# Designing a minibinder for a phage integrase family protein

A tyrosine stands out on one helix of the target, offering a binder an aromatic ring in a site otherwise rich in arginines. The target is a phage integrase family protein from Rhodobacterales, possibly a single domain of it, and the binder is a helical protein of 79 residues.

Target sequence: MPDLTERGFVATKPWPDWMLEALANAPDDVRIAGELIRGTGQRPAASIKMLRSVFKGEWVSITDEKGDKTFDIYCPARLRMLVESLEKGPRHVLAKSENAPRSYDSVEKSFRAWRTTLVDLAKEHGDYARRYTLHALLRRLSGAAGRELQTCRRSSCSARIRSSAV

Starting binder: QLSELRRLLRRVDRLIGDDDYDYDDDERMILNESIDFVLNNYPDDDNDDNYDEAYDKKYDKFKKNPAFFRRYMRRLLSQ

Predicted starting complex, target first:
């Protein structure tokens, strides 16, 4: 690679404020997926597959990546209210049917369609909408105080205490 | 930045083995995120009004042909 600075490499960046604000007006599947990632700090695929049963009032039960340990983290009020607002019949928060979640690929396809609608908004902020992925939402949370402020384990929950396995 | 690309290539290499492989959701996520990373960090020099359309066309091509995407990443690393 010749001079990397002249190629203008664009590192993967966390979501900017303008995109977080726009999420409120996204189609339901994109908005719910985004709020799950935002509120739980879990990877997009894990967030999309979440059962309603893991949401227990102020707490969300999280299973680690190996699937052998479970712990509770604080459930932010905005995510709790969102989950409580959803139709109760389906087993999953982001349901395809009564007993199956949406696939990551189907939600990602919806996300990409929504992201395309943001081209003009991004230009208003001197930015590019395609710079940001669903995973980049998680980077926003881990890079700034956002996710750390929103996630803590039940036994040690206080402002700014990091307790998530993510 | 080349170290991140090498790391992604190692992850993608572990995923892409057979032409008929049916990727699960986690594998599909890793592949799709890797495609977005490459397209954002190694853009073509075409900076025209069709950037978004060209991006989507390349993304769809790589998504449909992960082996081609792997070869593309290897080419980037060899430059």
């Amino acid at each position: 690679m010749p001079d990397l600075t002249e190629r203008g490499f664009v590192a993967t960046k966390p979501w900017p404020d303008w995109m977080l604000e726009a999420l409120a007006n996204a189609p339901d599947d994109v908005r719910i997926a985004g709020e799950l990632i935002r509120g739980t700090g879990q990877r997009p695929a894990a967030s999309i597959k979440m059962l309603r049963s893991v949401f227990k009032g102020e707490w969300v039960s999280i299973t680690d990546e190996k699937g052998d340990k479970t712990f509770d983290i604080y459930c932010p009020a905005r995510l709790r209210m969102l989950v409580e607002s959803l139709e109760k019949g389906p087993r999953h928060v982001l349901a395809k049917s009564e007993n199956a979640p949406r696939s990551y690929d189907s939600v990602e396809k919806s996300f990409r369609a929504w992201r395309t609608t943001l081209v003009d908004l991004a230009k208003e902020h001197g930015d590019y909408a395609r710079r940001y992925t669903l995973h980049a939402l998680l980077r926003r949370l881990s890079g700034a105080a956002g996710r750390e402020l929103q996630t803590c384990r039940r036994s040690s929950c206080s402002a700014r205490i990091r307790s998530s396995a993510v | 930045q080349l170290s991140e690309l090498r790391r992604l290539l190692r992850r993608v290499d572990r995923l892409i083995g057979d032409d008929d492989y049916d990727y699960d959701d986690d594998e599909r996520m890793i592949l799709n995120e890797s495609i977005d990373f490459v397209l954002n960090n190694y853009p073509d020099d075409d900076n025209d009004d069709n950037y978004d359309e060209a991006y989507d066309k390349k993304y769809d091509k790589f998504k449909k042909n992960p082996a081609f995407f792997r070869r593309y990443m290897r080419r980037l690393l060899s430059q």

The structures here are generated by a model, and the effects on binding are predicted from them rather than measured.

That tyrosine is the target's Tyr104. The binder's second helix runs past it, meeting the target's Arg43, Pro44 and Ala45 toward one end, Thr133 and His135 midway, and Arg130 at the other end. The third helix faces the target's Glu108, Arg112 and Arg130. Every substitution is in the binder, and each mutant is compared with the parent sequence, meaning the best design so far.

## Gln1 to Met and Asp36 to Trp

Under these substitutions, predicted affinity for the target holds about steady. Asp36 forms a salt bridge with the target's Arg115 but sits near the like charge of Glu108. Trp gives up both, keeps the contact with Thr133, lies against Val10 and Arg131, and hydrogen-bonds to the Arg130 backbone. At the binder's tip, Met1 only grazes the target's Phe9, which Gln1 rests on. Gains and losses may cancel, and the parent sequence stays.

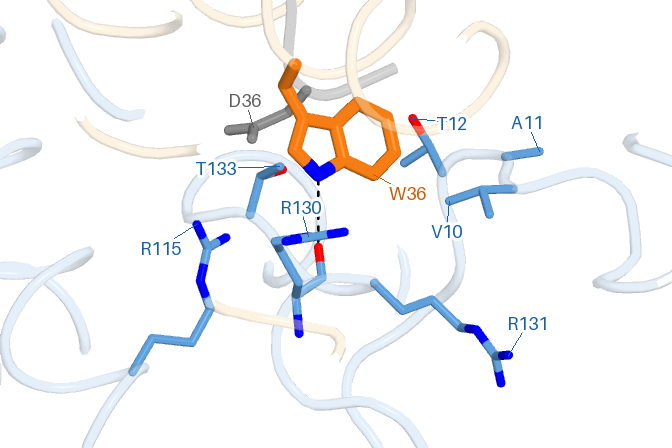
Asp36 to Trp near the target's Val10, Arg115, Arg130, Arg131 and Thr133, with the old side chain gray, the new one orange and target residues blue. Only one of the repeated predictions is pictured each time, with dashes for its possible hydrogen bonds; only those that persist from model to model count as bonds in the text.

## Met29 to Glu and Asn40 to Phe

The predicted affinity of this mutant, set against the parent sequence, comes out ahead. Both positions lie on the second helix. Met29 rests against the target's Arg43, Pro44, Ala45 and Tyr104. Glu keeps much of that packing and adds a salt bridge to Arg43 and a hydrogen bond to the Ala45 backbone.

Asn40 hydrogen-bonds to the target's Arg130 backbone, whereas Phe lies against Tyr128, Arg130 and Arg131. Arginine can suit either new residue, since its charged tip pairs with acids while its flat end and long stem pack against rings. Either substitution could account for the gain, and both are carried forward.

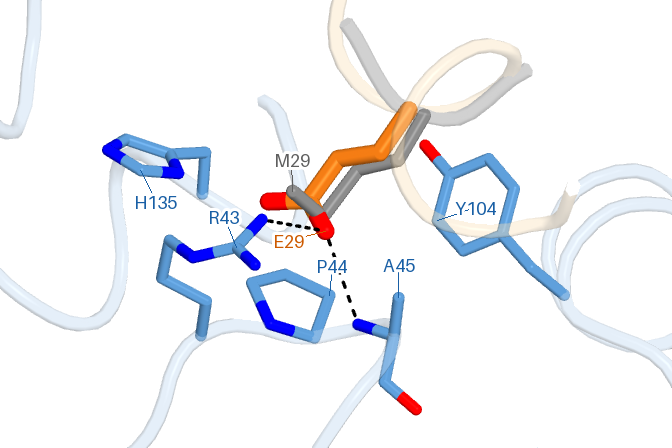
Met29 to Glu, with the target's Arg43, Pro44, Ala45 and Tyr104.

## Leu2 to Ala, Arg7 to Phe, Leu8 to Phe and Glu29 to Asp

Modelled binding strength for this mutant seems far lower than for the parent sequence. The model cannot place it reliably on the target. Asp keeps the charge of Glu29 but is one carbon shorter, so it may fail to span the target's Arg43 and the Ala45 backbone. The first helix could also be responsible: Leu8 touches the target's Phe9, although Leu2 and Arg7 have no lasting contacts. None of the four is kept.

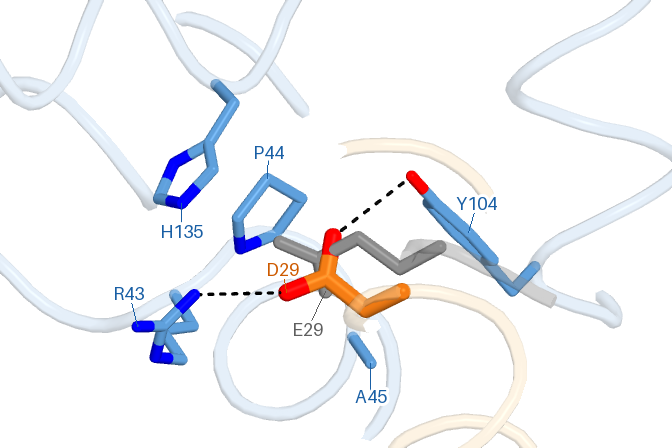
Glu29 to Asp, with the target's Arg43, Pro44, Ala45 and Tyr104.

## Glu4 to Ala, Glu29 to Ser, Phe40 to Val and Asp44 to Pro

Under this set, predicted affinity goes down sharply. Ser29 reaches only the target's Tyr104, losing the salt bridge and backbone hydrogen bond, and Val40 retains only Arg131 of the ring's partners. Ala4 brushes Phe9, while position 44 remains out of contact. The binder shifts, and its Glu33 loses hydrogen bonds to Thr133 and His135. Shrinking side chains at both ends of the second helix plausibly loosens the middle too. The mutant is dropped.

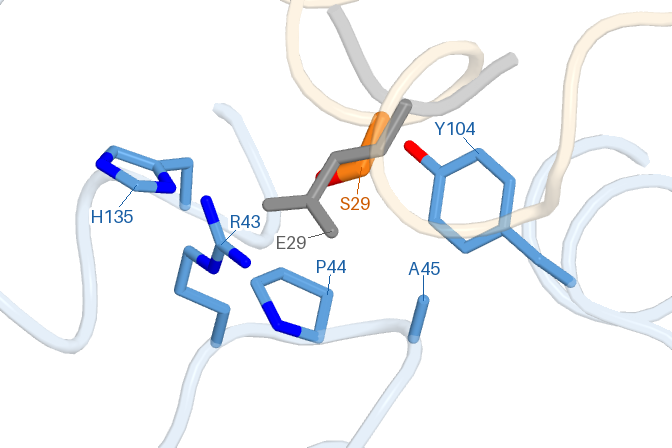
Glu29 to Ser, with the target's Arg43, Pro44, Ala45 and Tyr104.

## Arg28 to Tyr, Phe37 to Ile and Asp52 to Gln

Set against the parent sequence, the computed affinity of this mutant comes out far behind. Tyr28 exchanges a salt bridge with the target's Asp105 for packing on Tyr104. Ile37 sits against Phe9, which Phe37 only skims. On the third helix, neutral Gln52 gives up a salt bridge with Arg130 and touches Thr116 instead. The binder moves, and its Glu33 leaves Thr133. The lost charge pairs are a possible cause, but the three effects cannot be separated. The parent sequence stays.

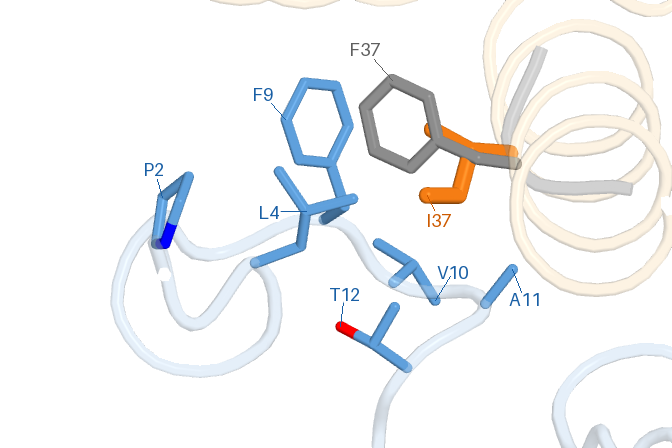
Phe37 to Ile, with the target's Phe9, Val10 and Ala11.

## Glu29 to Ala, Glu33 to Ile and Phe40 to Lys

Predicted binding strength here seems far below that of the parent sequence, and no dependable bound structure emerges. Ala29 cannot pair with the target's Arg43. The side chain of Ile33 cannot make the hydrogen bonds that Glu33 offers to Thr133 and the His135 backbone. Lys40 puts a positive charge where the ring lies against Arg130 and Arg131. Any of these could disrupt the interface, and all are discarded.

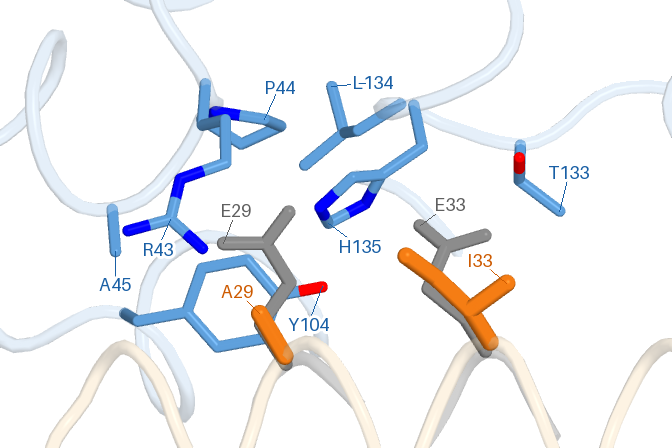
Glu33 to Ile and Glu29 to Ala, with the target's Arg43, Tyr104, Thr133 and His135.

## Gln1 to Met, Arg28 to Tyr, Asp46 to Pro and Met73 to Ile

Under these four substitutions, predicted affinity goes up. Only position 28 is in steady contact, where Tyr gives up the salt bridge to the target's Asp105 and packs against both Asp105 and Tyr104. Nearby, the binder's Asn32 gains a hydrogen bond to Glu108. Its Asp52 also meets Val119, while Asp56 loses a salt bridge to Arg112.

Pro46 might stiffen a loop, and Ile73 might alter packing of the fourth helix, so Tyr28 cannot take sole credit. Its presence in an earlier, unsuccessful mutant shows how much the accompanying substitutions matter. All four enter the parent sequence.

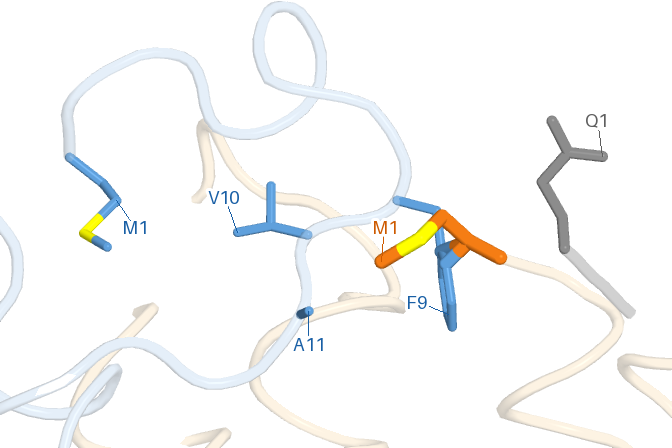
Gln1 to Met, with the target's Met1, Phe9, Val10 and Ala11.

## Asp44 to Met and Tyr72 to Thr

This mutant's modelled affinity comes out behind that of the parent sequence. Neither position, one in a loop and one on the fourth helix, holds a contact with the target before or after. The binder's Phe40 trades the target's Tyr128 for Val10, and Pro46 picks up Tyr128, but these rearrangements do not clearly explain the loss. Neither substitution is kept.

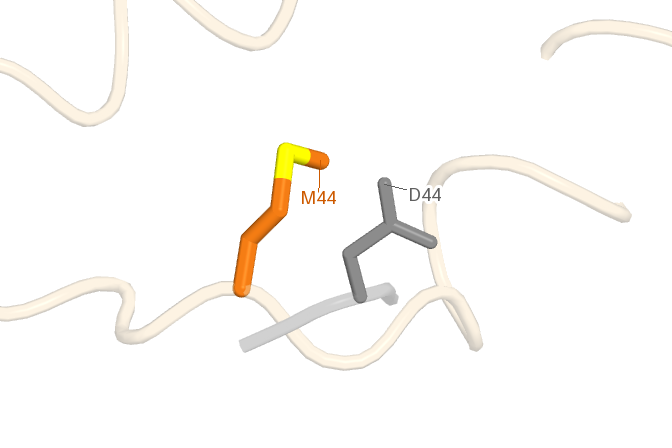
Asp44 to Met, with the old binder laid onto the new pose and no target residue near enough to draw.

## Asp26 to Asn, Glu29 to Phe and Phe37 to Leu

Binding is predicted to be far weaker than for the parent sequence. The model finds no convincing placement. Asp26 and Glu29 both form salt bridges with the target's Arg43, and this mutant neutralizes both. A rigid ring at position 29 may also fit poorly beside Pro44 and Tyr104, while Leu37 replaces a ring that lies against Phe9. The mutant is set aside.

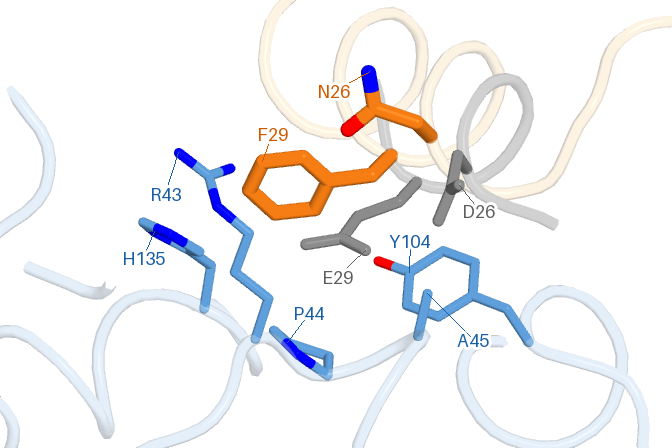
Glu29 to Phe and Asp26 to Asn, with the target's Arg43, Pro44, Ala45 and Tyr104.

## Met1 to Gln, Phe40 to Ala, Pro46 to Asp and Tyr59 to Phe

With these substitutions, expected affinity goes down. Positions 1 and 46 revert to their starting residues and stay out of contact. Ala40 loses the target's Tyr128, Arg130 and Arg131, touching Ala11 as the binder shifts. On the third helix, Phe59 still lies against Arg112 but lacks the hydroxyl through which Tyr59 bonds to Glu108 and Arg112. Both losses probably matter, and the parent sequence stays.

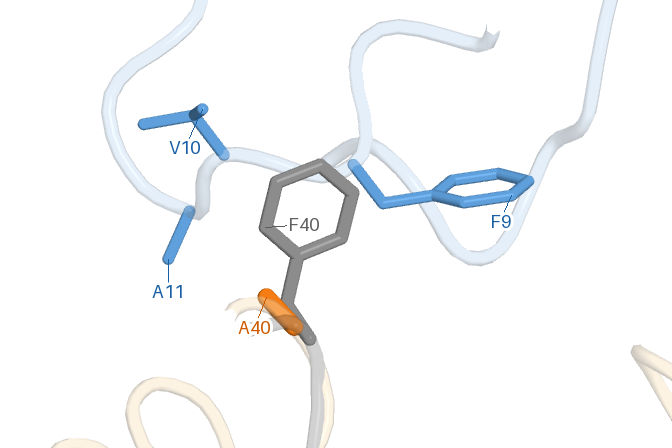
Phe40 to Ala near the target's Phe9, Val10 and Ala11, with the old binder laid onto the new pose.

## Glu33 to Asn and Tyr51 to Val

The predicted affinity of this pair, set against the parent sequence, comes out far behind. Glu33 hydrogen-bonds to the target's Thr133 and the His135 backbone, whereas the shorter, neutral Asn hardly reaches either. The binder's Asn32 also loses its bond to Asp105. Tyr51 has no steady target contact and Val51 only brushes Arg130, so position 33 is the likelier cause, though an effect on the binder's fold remains possible. Both are discarded.

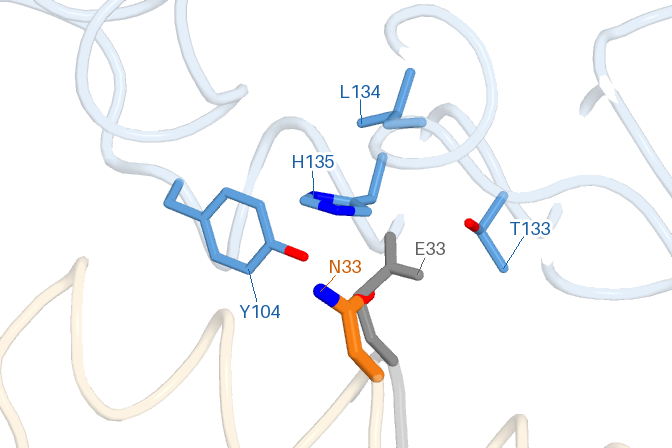
Glu33 to Asn, with the target's Tyr104, Thr133, Leu134 and His135.

## Leu15 to Ile, Asp49 to Glu and Leu76 to Ile

Computed binding strength for this mutant seems higher than for the parent sequence. These conservative substitutions lie in the first helix, a loop and the fourth helix, and none engages the target before or after. The binder's placement shifts, perhaps through altered internal packing, but the contacts leave the gain unexplained. All three are carried forward.

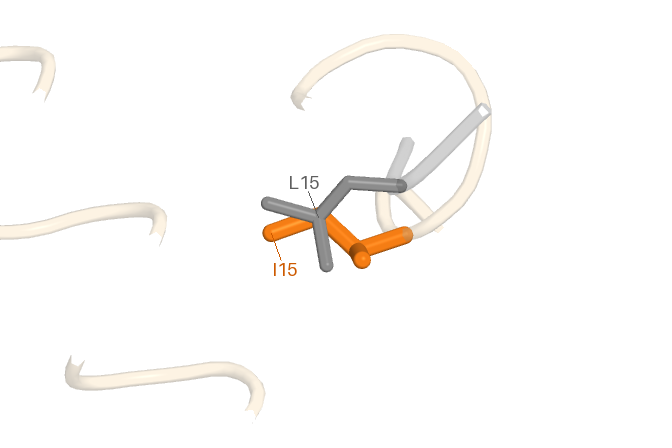
Leu15 to Ile, with no target residue near enough to draw.

## Tyr42 to Phe and Phe68 to Leu

Under this pair, predicted affinity stays about level. Position 42 is in a loop and position 68 on the fourth helix, and neither has a lasting target contact in either form. The binder's Glu29 adds some packing against the target's Arg43, with no evident benefit. The parent sequence is retained.

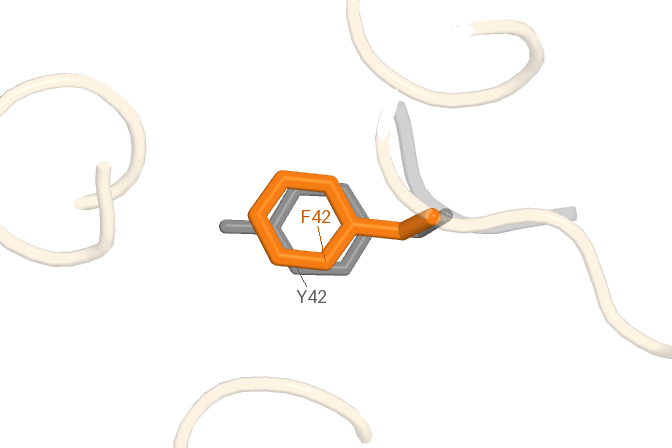
Tyr42 to Phe, with no target residue near enough to draw.

## Ser3 to Thr and Glu29 to Leu

The modelled affinity of this mutant comes out far behind that of the parent sequence. It has no reliable bound position. Ser3 makes no steady contact, which points to position 29. Leu can neither pair with the target's Arg43 nor accept a hydrogen bond from the Ala45 backbone. Yet the uncharged Met29 of the starting binder does sit here, so the branched shape of Leu may matter as well. The mutant is dropped.

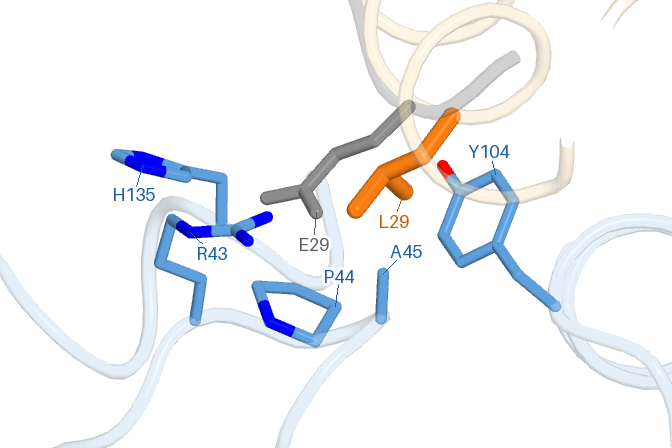
Glu29 to Leu near the target's Arg43, Pro44, Ala45 and Tyr104, with the mutant laid onto the earlier design's pose.

## Glu4 to Arg, Asn32 to Asp, Phe40 to Asp and Asn41 to Ile

Predicted binding strength seems far lower for this mutant than for the parent sequence. Asn32 hydrogen-bonds to the target's Asp105 and Glu108. Asp cannot donate those bonds and, although it bonds to Tyr104, brings a like charge near Glu108. Asp40 loses the ring's packing and forms no salt bridge with the neighboring arginines. Arg4 and Ile41 have less contact around Phe9 than their predecessors. The binder shifts, its Glu33 loses Thr133, and nothing is kept.

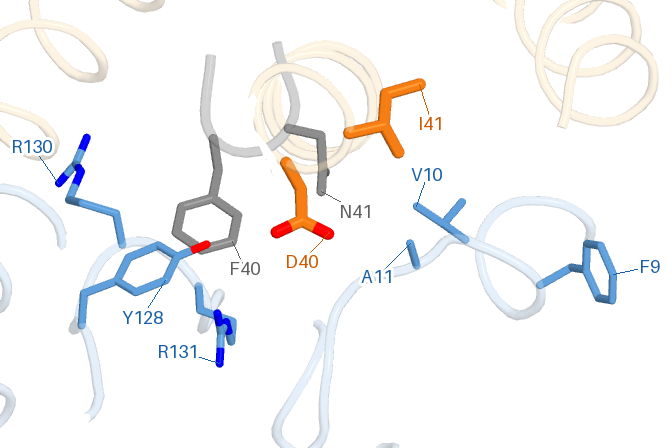
Phe40 to Asp and Asn41 to Ile, with the target's Phe9, Val10, Tyr128, Arg130 and Arg131.

## Ser3 to Gln, Glu4 to Pro, Phe37 to Val and Asp52 to Ile

Under these substitutions, computed affinity falls steeply. Gln3 stays out of contact, and Pro4 and Val37 still touch the target's Phe9, though proline may disturb the first helix. Ile52 keeps Val119 but loses the salt bridge with Arg130. The binder moves, breaking the hydrogen bonds from its Glu33 to His135 and its Tyr59 to Arg112. Both mutants that neutralize Asp52 also replace Phe37, so either position could be responsible. The parent sequence stays.

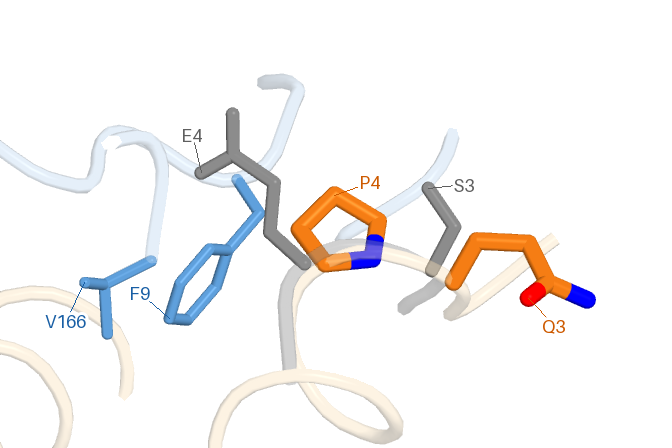
Glu4 to Pro and Ser3 to Gln near the target's Phe9 and Val166, with the old binder laid onto the new pose.

## What this target wants from a binder

The best design is the mutant that adds Ile15, Glu49 and Ile76 to the earlier Met1, Tyr28, Glu29, Phe40, Pro46 and Ile73. Its interface is modelled with confidence, and it is predicted to bind far better than the starting binder.

Final binder: MLSELRRLLRRVDRIIGDDDYDYDDDEYEILNESIDFVLFNYPDDPNDENYDEAYDKKYDKFKKNPAFFRRYIRRILSQ

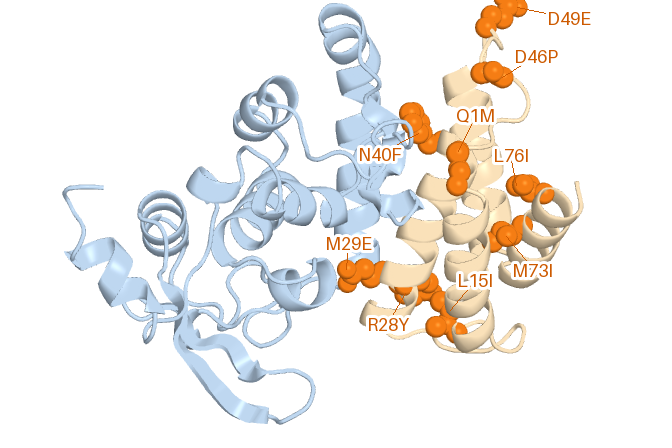
The whole final complex, with the target pale blue, the binder pale orange and side chains that differ from the start as orange spheres.

The predictions favor a second helix carrying long acidic side chains at positions 29 and 33. Glu29 reaches the target's Arg43 and the Ala45 backbone, with Asp26 also pairing with Arg43, while Glu33 bonds to Thr133 and His135. Between them, a neutral hydrogen-bond donor such as Asn32 suits the target's Asp105 and Glu108.

They also favor aromatic rings in the binder: Phe40 against the target's Tyr128, Arg130 and Arg131, Phe37 against Phe9 and, less certainly, Tyr28 against Tyr104. On the third helix, the favored design keeps Asp52 paired with Arg130 and the Tyr59 hydroxyl bonded to Glu108 and Arg112.

The predictions discourage short, branched or aromatic residues at position 29, loss of Glu33, small or charged residues at 40, an acid at 32, and replacing Phe37 and Asp52 together. Because every mutant combines substitutions, each preference is an inference, and residues away from the interface can move predicted affinity in either direction.